The surface this nanobody covers runs along the target's N-terminal strand, across one face of a helix and onto neighboring strands and loops. The target is a DUF4258 domain-containing protein from Alphaproteobacteria. Every structure and outcome here is computed by a structure prediction model, with no binding measured.

Target sequence: MTAFRIRFTRHALDAMERRAIPAEWVEKTISAPDAIEPDPAGGGLLRAWRALPEAGGRSLRVVHRHEDPDIVVVVVTVFLDRGRESR

Starting nanobody: EVQLVESGGGLVKPGGSLRLSCAASGFTIKNVLIAWFRQAPGKEREFVSAIGGDVYTSYADSVKGRFTISRDNAKNSLYLQMNSLRAEDTAVYYCARPDIDGLSGYFVPFGYWGQGTLVTVSS

Predicted complex (target, then binder):
């Protein structure tokens, strides 16, 4: 079975713990975001959003980067947003 | 029901080009992390290329510079443009999508696969 790997920075793990965000929500958001765009911080960072019924209608925002050449996603931080609509 | 259907494979001479297509149904391909894999006879499936939203692409070292992944959201389709083909590119090519309702952890399986399309590079 082939798969992609998600790695979490310490900062991301801390944010997930503080906000009670399970890894499953991050995995869904990375795999099939409602929206994704470059992060303003630059440096190859991306921001992906997904509205999650489990999160009371809020959208999870996952700031991440990819590592070449494999399918590895490094999650840098996470937020729960109320104002982001699905597109 | 999620379905992926590859097409565009065939016989081509070394140095030639082919464009593979993957028609997706049962989900919207836009923004989905989706990938091409290939399997040569007697070998395990190996990663070829991935696209995650139109803002990120990744390529295996063996194909970088020769292959280009893209998607057409209006046609709900994924493409792989293969240039400068070599004999070692001979394989069945698959498109695959992660199973977002499947097992999770830090390791997300590609749980949806097409049936594959055969590419043969031979003199």

Numbering is sequential along each chain, not by an antibody scheme, and residues belong to the binder unless marked as the target's. Each variant is compared with its parent, the best design so far.

## Positions 35 and 56

What happens with A to Y at position 35 and Y to I at position 56?

Prediction: The pair is computed to be strongly unfavorable. In the parent, CDR1's A35 grazes target I71 and CDR2's Y56 rests against target H66. The variant cannot be placed reliably, and either added bulk or the lost ring could be responsible.

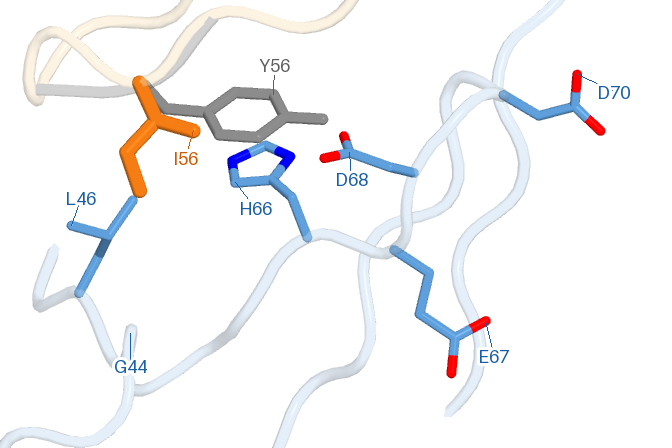
Y to I at position 56, overlaid on the parent's pose near target H66, with the old side chain gray, the new orange and target residues blue. The close-ups each come from a single predicted structure, whose polar contacts are dashed; a bond that most other predictions lack is treated as absent in the text.

## Position 33

How does L to V at position 33 fare?

Prediction: The predicted effect is negative. L33 in CDR1 packs against target F4 and S31 and shares a backbone hydrogen bond with the latter. No dependable pose emerges with valine, which may be too short to fill this space.

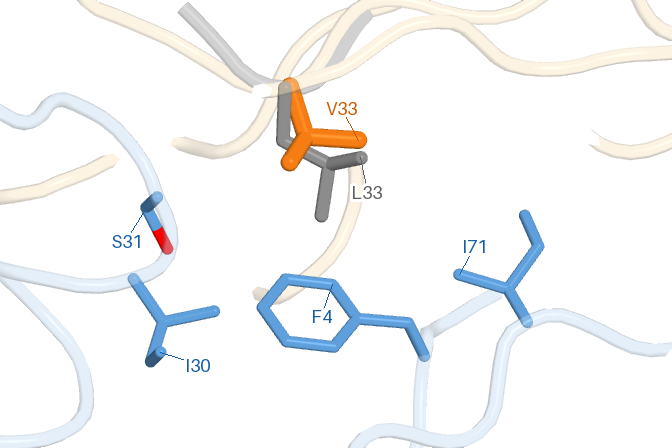
L to V at position 33, overlaid on the parent's pose beside target F4 and S31.

## Position 56

What about Y to V at position 56?

Prediction: This is computed to be unfavorable. The variant's placement is uncertain, but a small branched side chain probably cannot replace tyrosine's broad face against target H66.

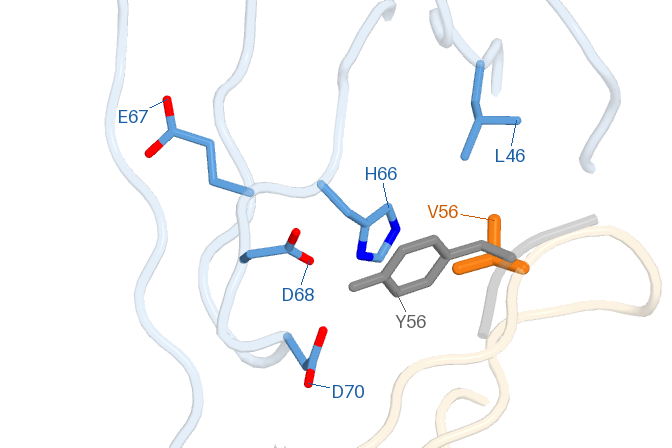
Y to V at position 56, near target L46, H66 and D68.

## Position 104

What does S to N at position 104 do?

Prediction: The predicted effect is positive, and this variant becomes the parent. S104 in CDR3 only brushes target E27, and N104 makes no consistent contact, so the contacts do not explain the gain.

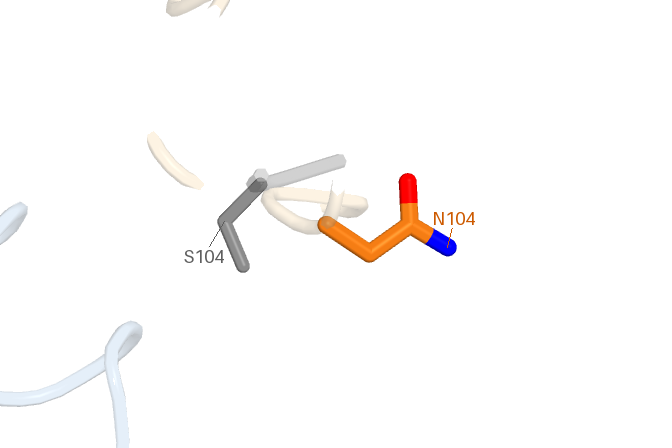
S to N at position 104, with the old binder overlaid on the new pose and no target residue close enough to draw.

## Positions 35 and 98

How do A to Y at position 35 and P to K at position 98 work together?

Prediction: Their predicted effect is strongly negative. A35 has no stable contact in this parent, while P98 in CDR3 lies against target F4 and S31. The model finds no convincing arrangement afterward. Lysine may put charge into a nonpolar contact, but Y35 has now appeared in two poor variants and is also suspect.

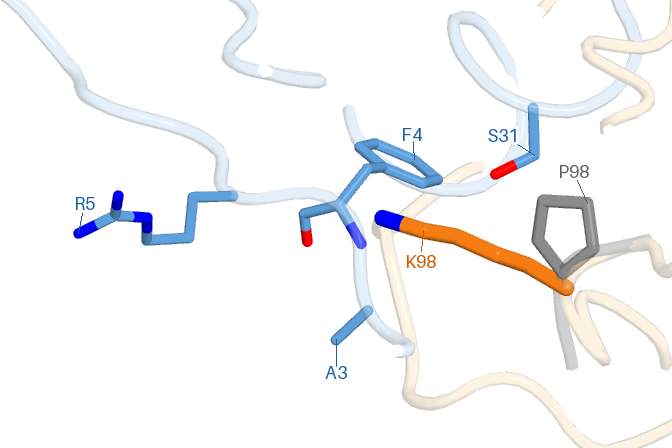
P to K at position 98, overlaid on the parent's pose near target F4 and S31.

## Position 55

What follows from V to M at position 55?

Prediction: It is computed to be highly unfavorable. V55 in CDR2 nestles among target I36, P38 and L46, whereas methionine leaves the pose unresolved. Both side chains are hydrophobic, which suggests that this patch needs a compact shape too.

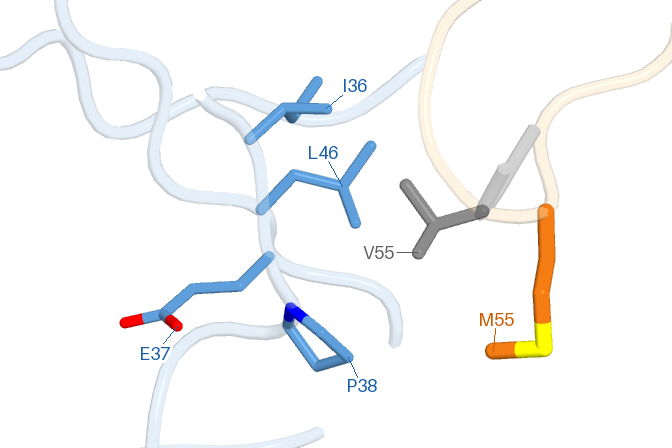
V to M at position 55, among target I36, P38 and L46.

## Position 107

Does F to T at position 107 help or hurt?

Prediction: The predicted effect is negative. F107 in CDR3 lies against target R5, while threonine only skims target A3, F4 and R5. Elsewhere, Y56 gains a hydrogen bond to target H66 and F110 loses its packing against target I71. Reduced packing may outweigh the new bond.

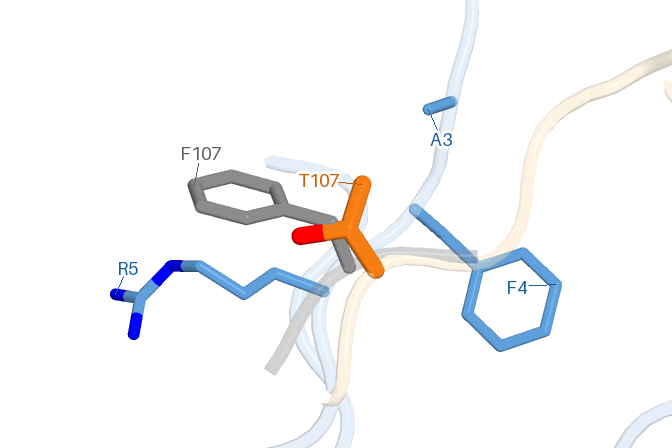
F to T at position 107, beside target A3, F4 and R5.

## Positions 56 and 57

What comes of Y to N at position 56 with T to R at position 57?

Prediction: The combination is computed to be very unfavorable. The parent sets Y56 against target H66, with T57 lightly touching target D68, but the variant has no trustworthy pose. Losing the ring is again a plausible cause, though arginine may contribute.

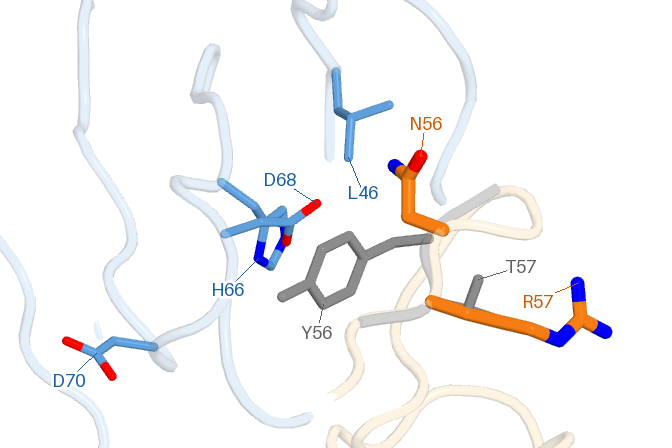
Y to N at position 56 and T to R at position 57, overlaid on the parent's pose near target H66 and D68.

## Positions 107 and 109

What if F to T at position 107 comes with P to D at position 109?

Prediction: The predicted effect is strongly positive, and both substitutions carry forward. Position 107 trades packing against target R5 for target A3. D109, like the proline, grazes target T2 and A3, and it also brushes target E27.

The wider interface shifts. Framework R45 gains a backbone hydrogen bond with target M1, and F47 and A50 settle against target F4. Meanwhile P98, V108 and F110 lose packing against target F4, E27 and T2, respectively. Since T107 alone is unfavorable, D109 appears to make the difference, at least alongside threonine. Removing proline may free the loop to sit differently.

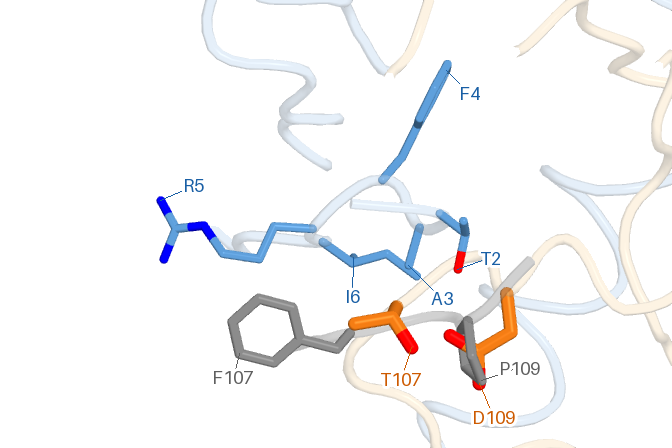
F to T at position 107 and P to D at position 109, along target T2 through I6.

## Positions 33 and 109

What is the result of L to P at position 33 plus D to N at position 109?

Prediction: These are computed to be strongly unfavorable, and the modelled placement becomes unreliable. Proline lacks an amide hydrogen and restricts the backbone, so it could disturb L33's packing and main-chain bond with target S31. D109 has only glancing contacts, but its replacement may matter too.

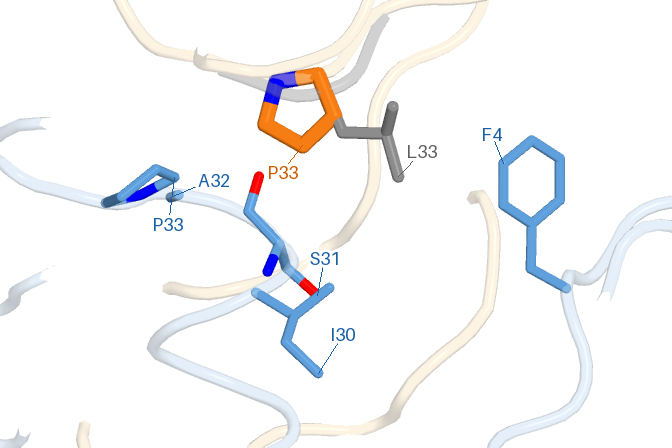
L to P at position 33, overlaid on the parent's pose near target F4 and S31.

## Position 58

How does the design respond to S to G at position 58?

Prediction: The substitution is computed to be favorable and joins the parent. S58 in CDR2 hydrogen-bonds to target D68, whereas glycine has no lasting contact, and L33 gains packing against target H66. A more flexible CDR2 may be worth more than that polar bond.

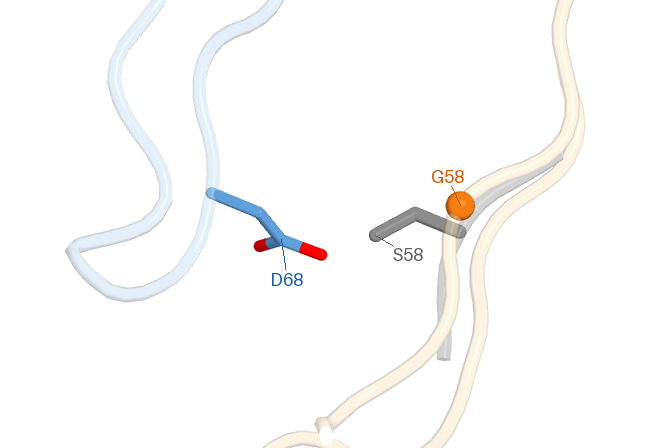
S to G at position 58, next to target D68.

## Position 103

What does L to K at position 103 bring?

Prediction: A large negative effect is predicted. L103 in CDR3 lies across target E24, E27 and K28 on the helix, and with lysine no clear pose is found. Charged residues also have nonpolar stems, which leucine probably covers. Lysine may do that poorly or be repelled by target K28.

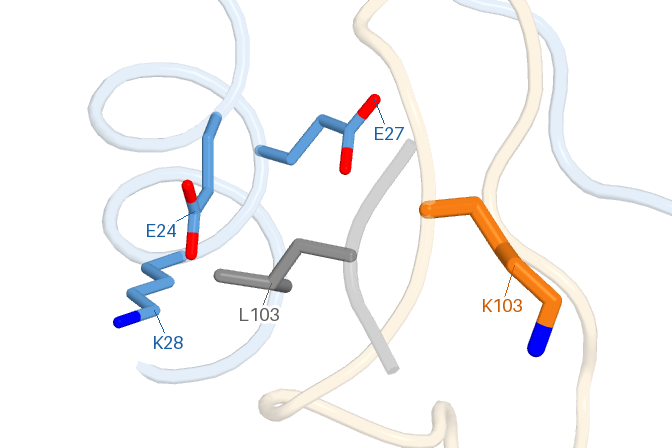
L to K at position 103, facing target E24, E27 and K28.

## Position 110

And F to Y at position 110?

Prediction: This is computed to be highly unfavorable. Tyrosine keeps this CDR3 position's backbone bond with target T2 and its packing against target F4, and adds packing against target T2 and A3. However, F47 and A50 lose their hold on target F4, and N104 loses a backbone hydrogen bond that it makes to target E27 in this parent. Accommodating the hydroxyl may displace the surrounding interface.

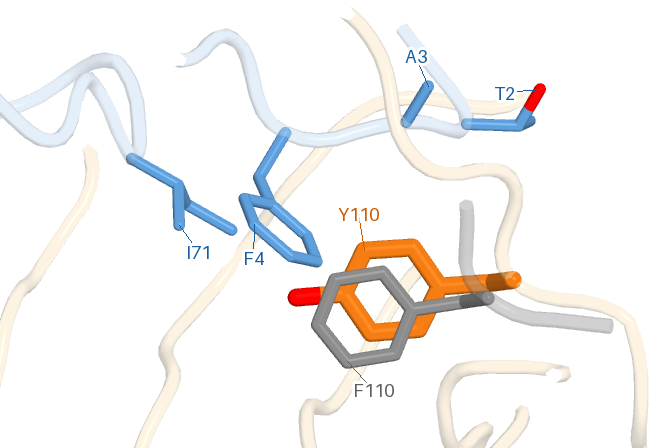
F to Y at position 110, near target T2, A3, F4 and I71.

## Positions 107 and 108

Where do T to Y at position 107 and V to L at position 108 lead?

Prediction: The predicted effect is strongly negative. Y107 replaces threonine's light contacts with packing against target R5. L108 keeps valine's backbone bond to target F4 and packing against target F4 and I6, and reaches target E27. Y106 gains contact with target F8, but N104 loses its backbone bond to target E27. The larger side chains may distort the loop, though neither can be blamed alone.

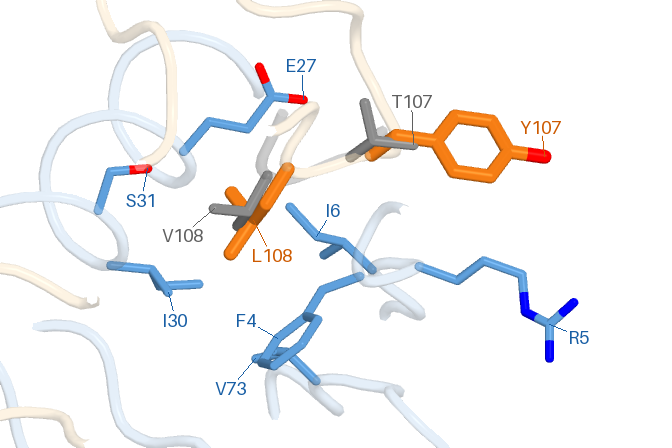
T to Y at position 107 and V to L at position 108, near target F4, R5, I6 and E27.

## Positions 33 and 55

What about L to Y at position 33 with V to E at position 55?

Prediction: The pair is computed to be very unfavorable. L33 contacts target F4, S31 and H66, and V55 sits against target I36, E37, P38 and L46. The variant's position is undetermined. Tyrosine may crowd its site, while glutamate would bring charge to a mostly nonpolar patch beside another acid.

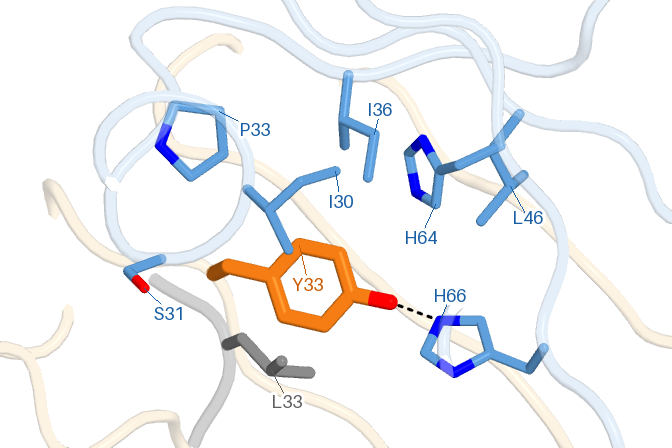
L to Y at position 33, near target S31, I36, L46 and H66.

## Positions 102 and 108

How do G to N at position 102 and V to I at position 108 fare?

Prediction: Their predicted effect is positive, and both are kept. I108 preserves valine's backbone bond and packing and extends to target I30. N102 brushes target E27, where glycine has no regular contact, and L33 loses its packing against target H66. Isoleucine may fill the space between strand and helix while retaining valine's strand-friendly branching, but the credit cannot be divided.

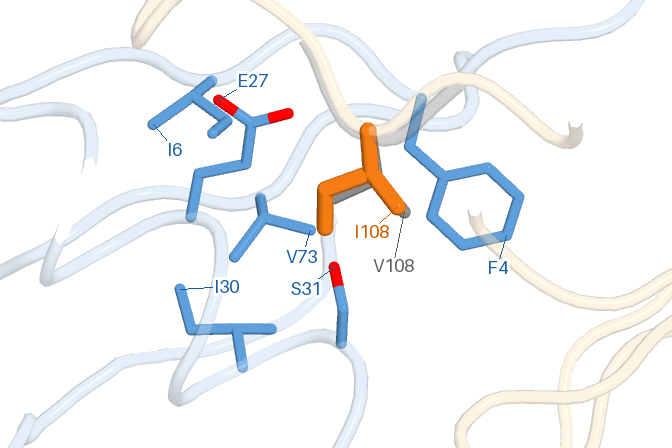
V to I at position 108, among target F4, I6 and I30.

## Positions 33 and 58

What happens with L to F at position 33 and G to S at position 58?

Prediction: Together they are computed to be strongly unfavorable. F33 keeps leucine's contacts and adds target H66, to which Y56 gains a hydrogen bond, but A50 loses its packing against target F4. G58 grazes target D68, and serine does not recover its earlier bond there. The ring may wedge the surfaces apart, although undoing a favorable substitution could also cost.

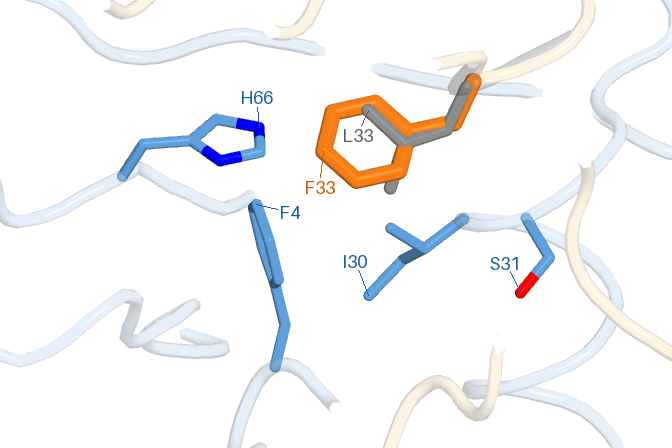
L to F at position 33, beside target F4, S31 and H66.

## What the target asks for

The best design overall carries N102, N104, T107, I108 and D109 in CDR3 and G58 in CDR2. Relative to the start, the predicted effect is strongly positive, and the interface is modelled with confidence.

Final nanobody: EVQLVESGGGLVKPGGSLRLSCAASGFTIKNVLIAWFRQAPGKEREFVSAIGGDVYTGYADSVKGRFTISRDNAKNSLYLQMNSLRAEDTAVYYCARPDIDNLNGYTIDFGYWGQGTLVTVSS

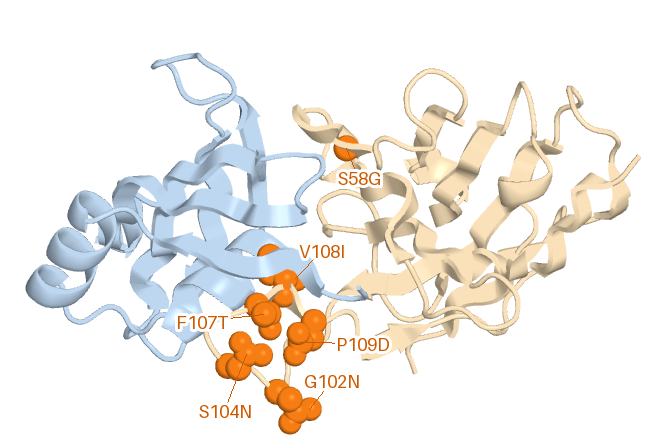
The final complex, with the target pale blue, the binder pale orange and side chains that differ from the start as orange spheres.

The predictions favor a CDR3 that pairs with the target's N-terminal strand, the backbones of Y106, I108 and F110 bonding to target I6, F4 and T2. Target F4 is the hydrophobic center, surrounded by the binder's L33, F47, A50, I108 and F110. Around it, the preferred side chains are a compact valine at 55, an aromatic tyrosine at 56 and a nonpolar leucine at 103. Glycine at 58 and asparagine at 104 are also favored, as is threonine at 107 when accompanied by aspartate at 109.

The predictions argue against shortening L33, lengthening V55, removing the ring at 56, placing lysine at 103 or adding a hydroxyl at 110. Extra local contacts are a poor guide here: variants that gain them while loosening A50 from target F4, or N104 from target E27, are computed to be much less favorable.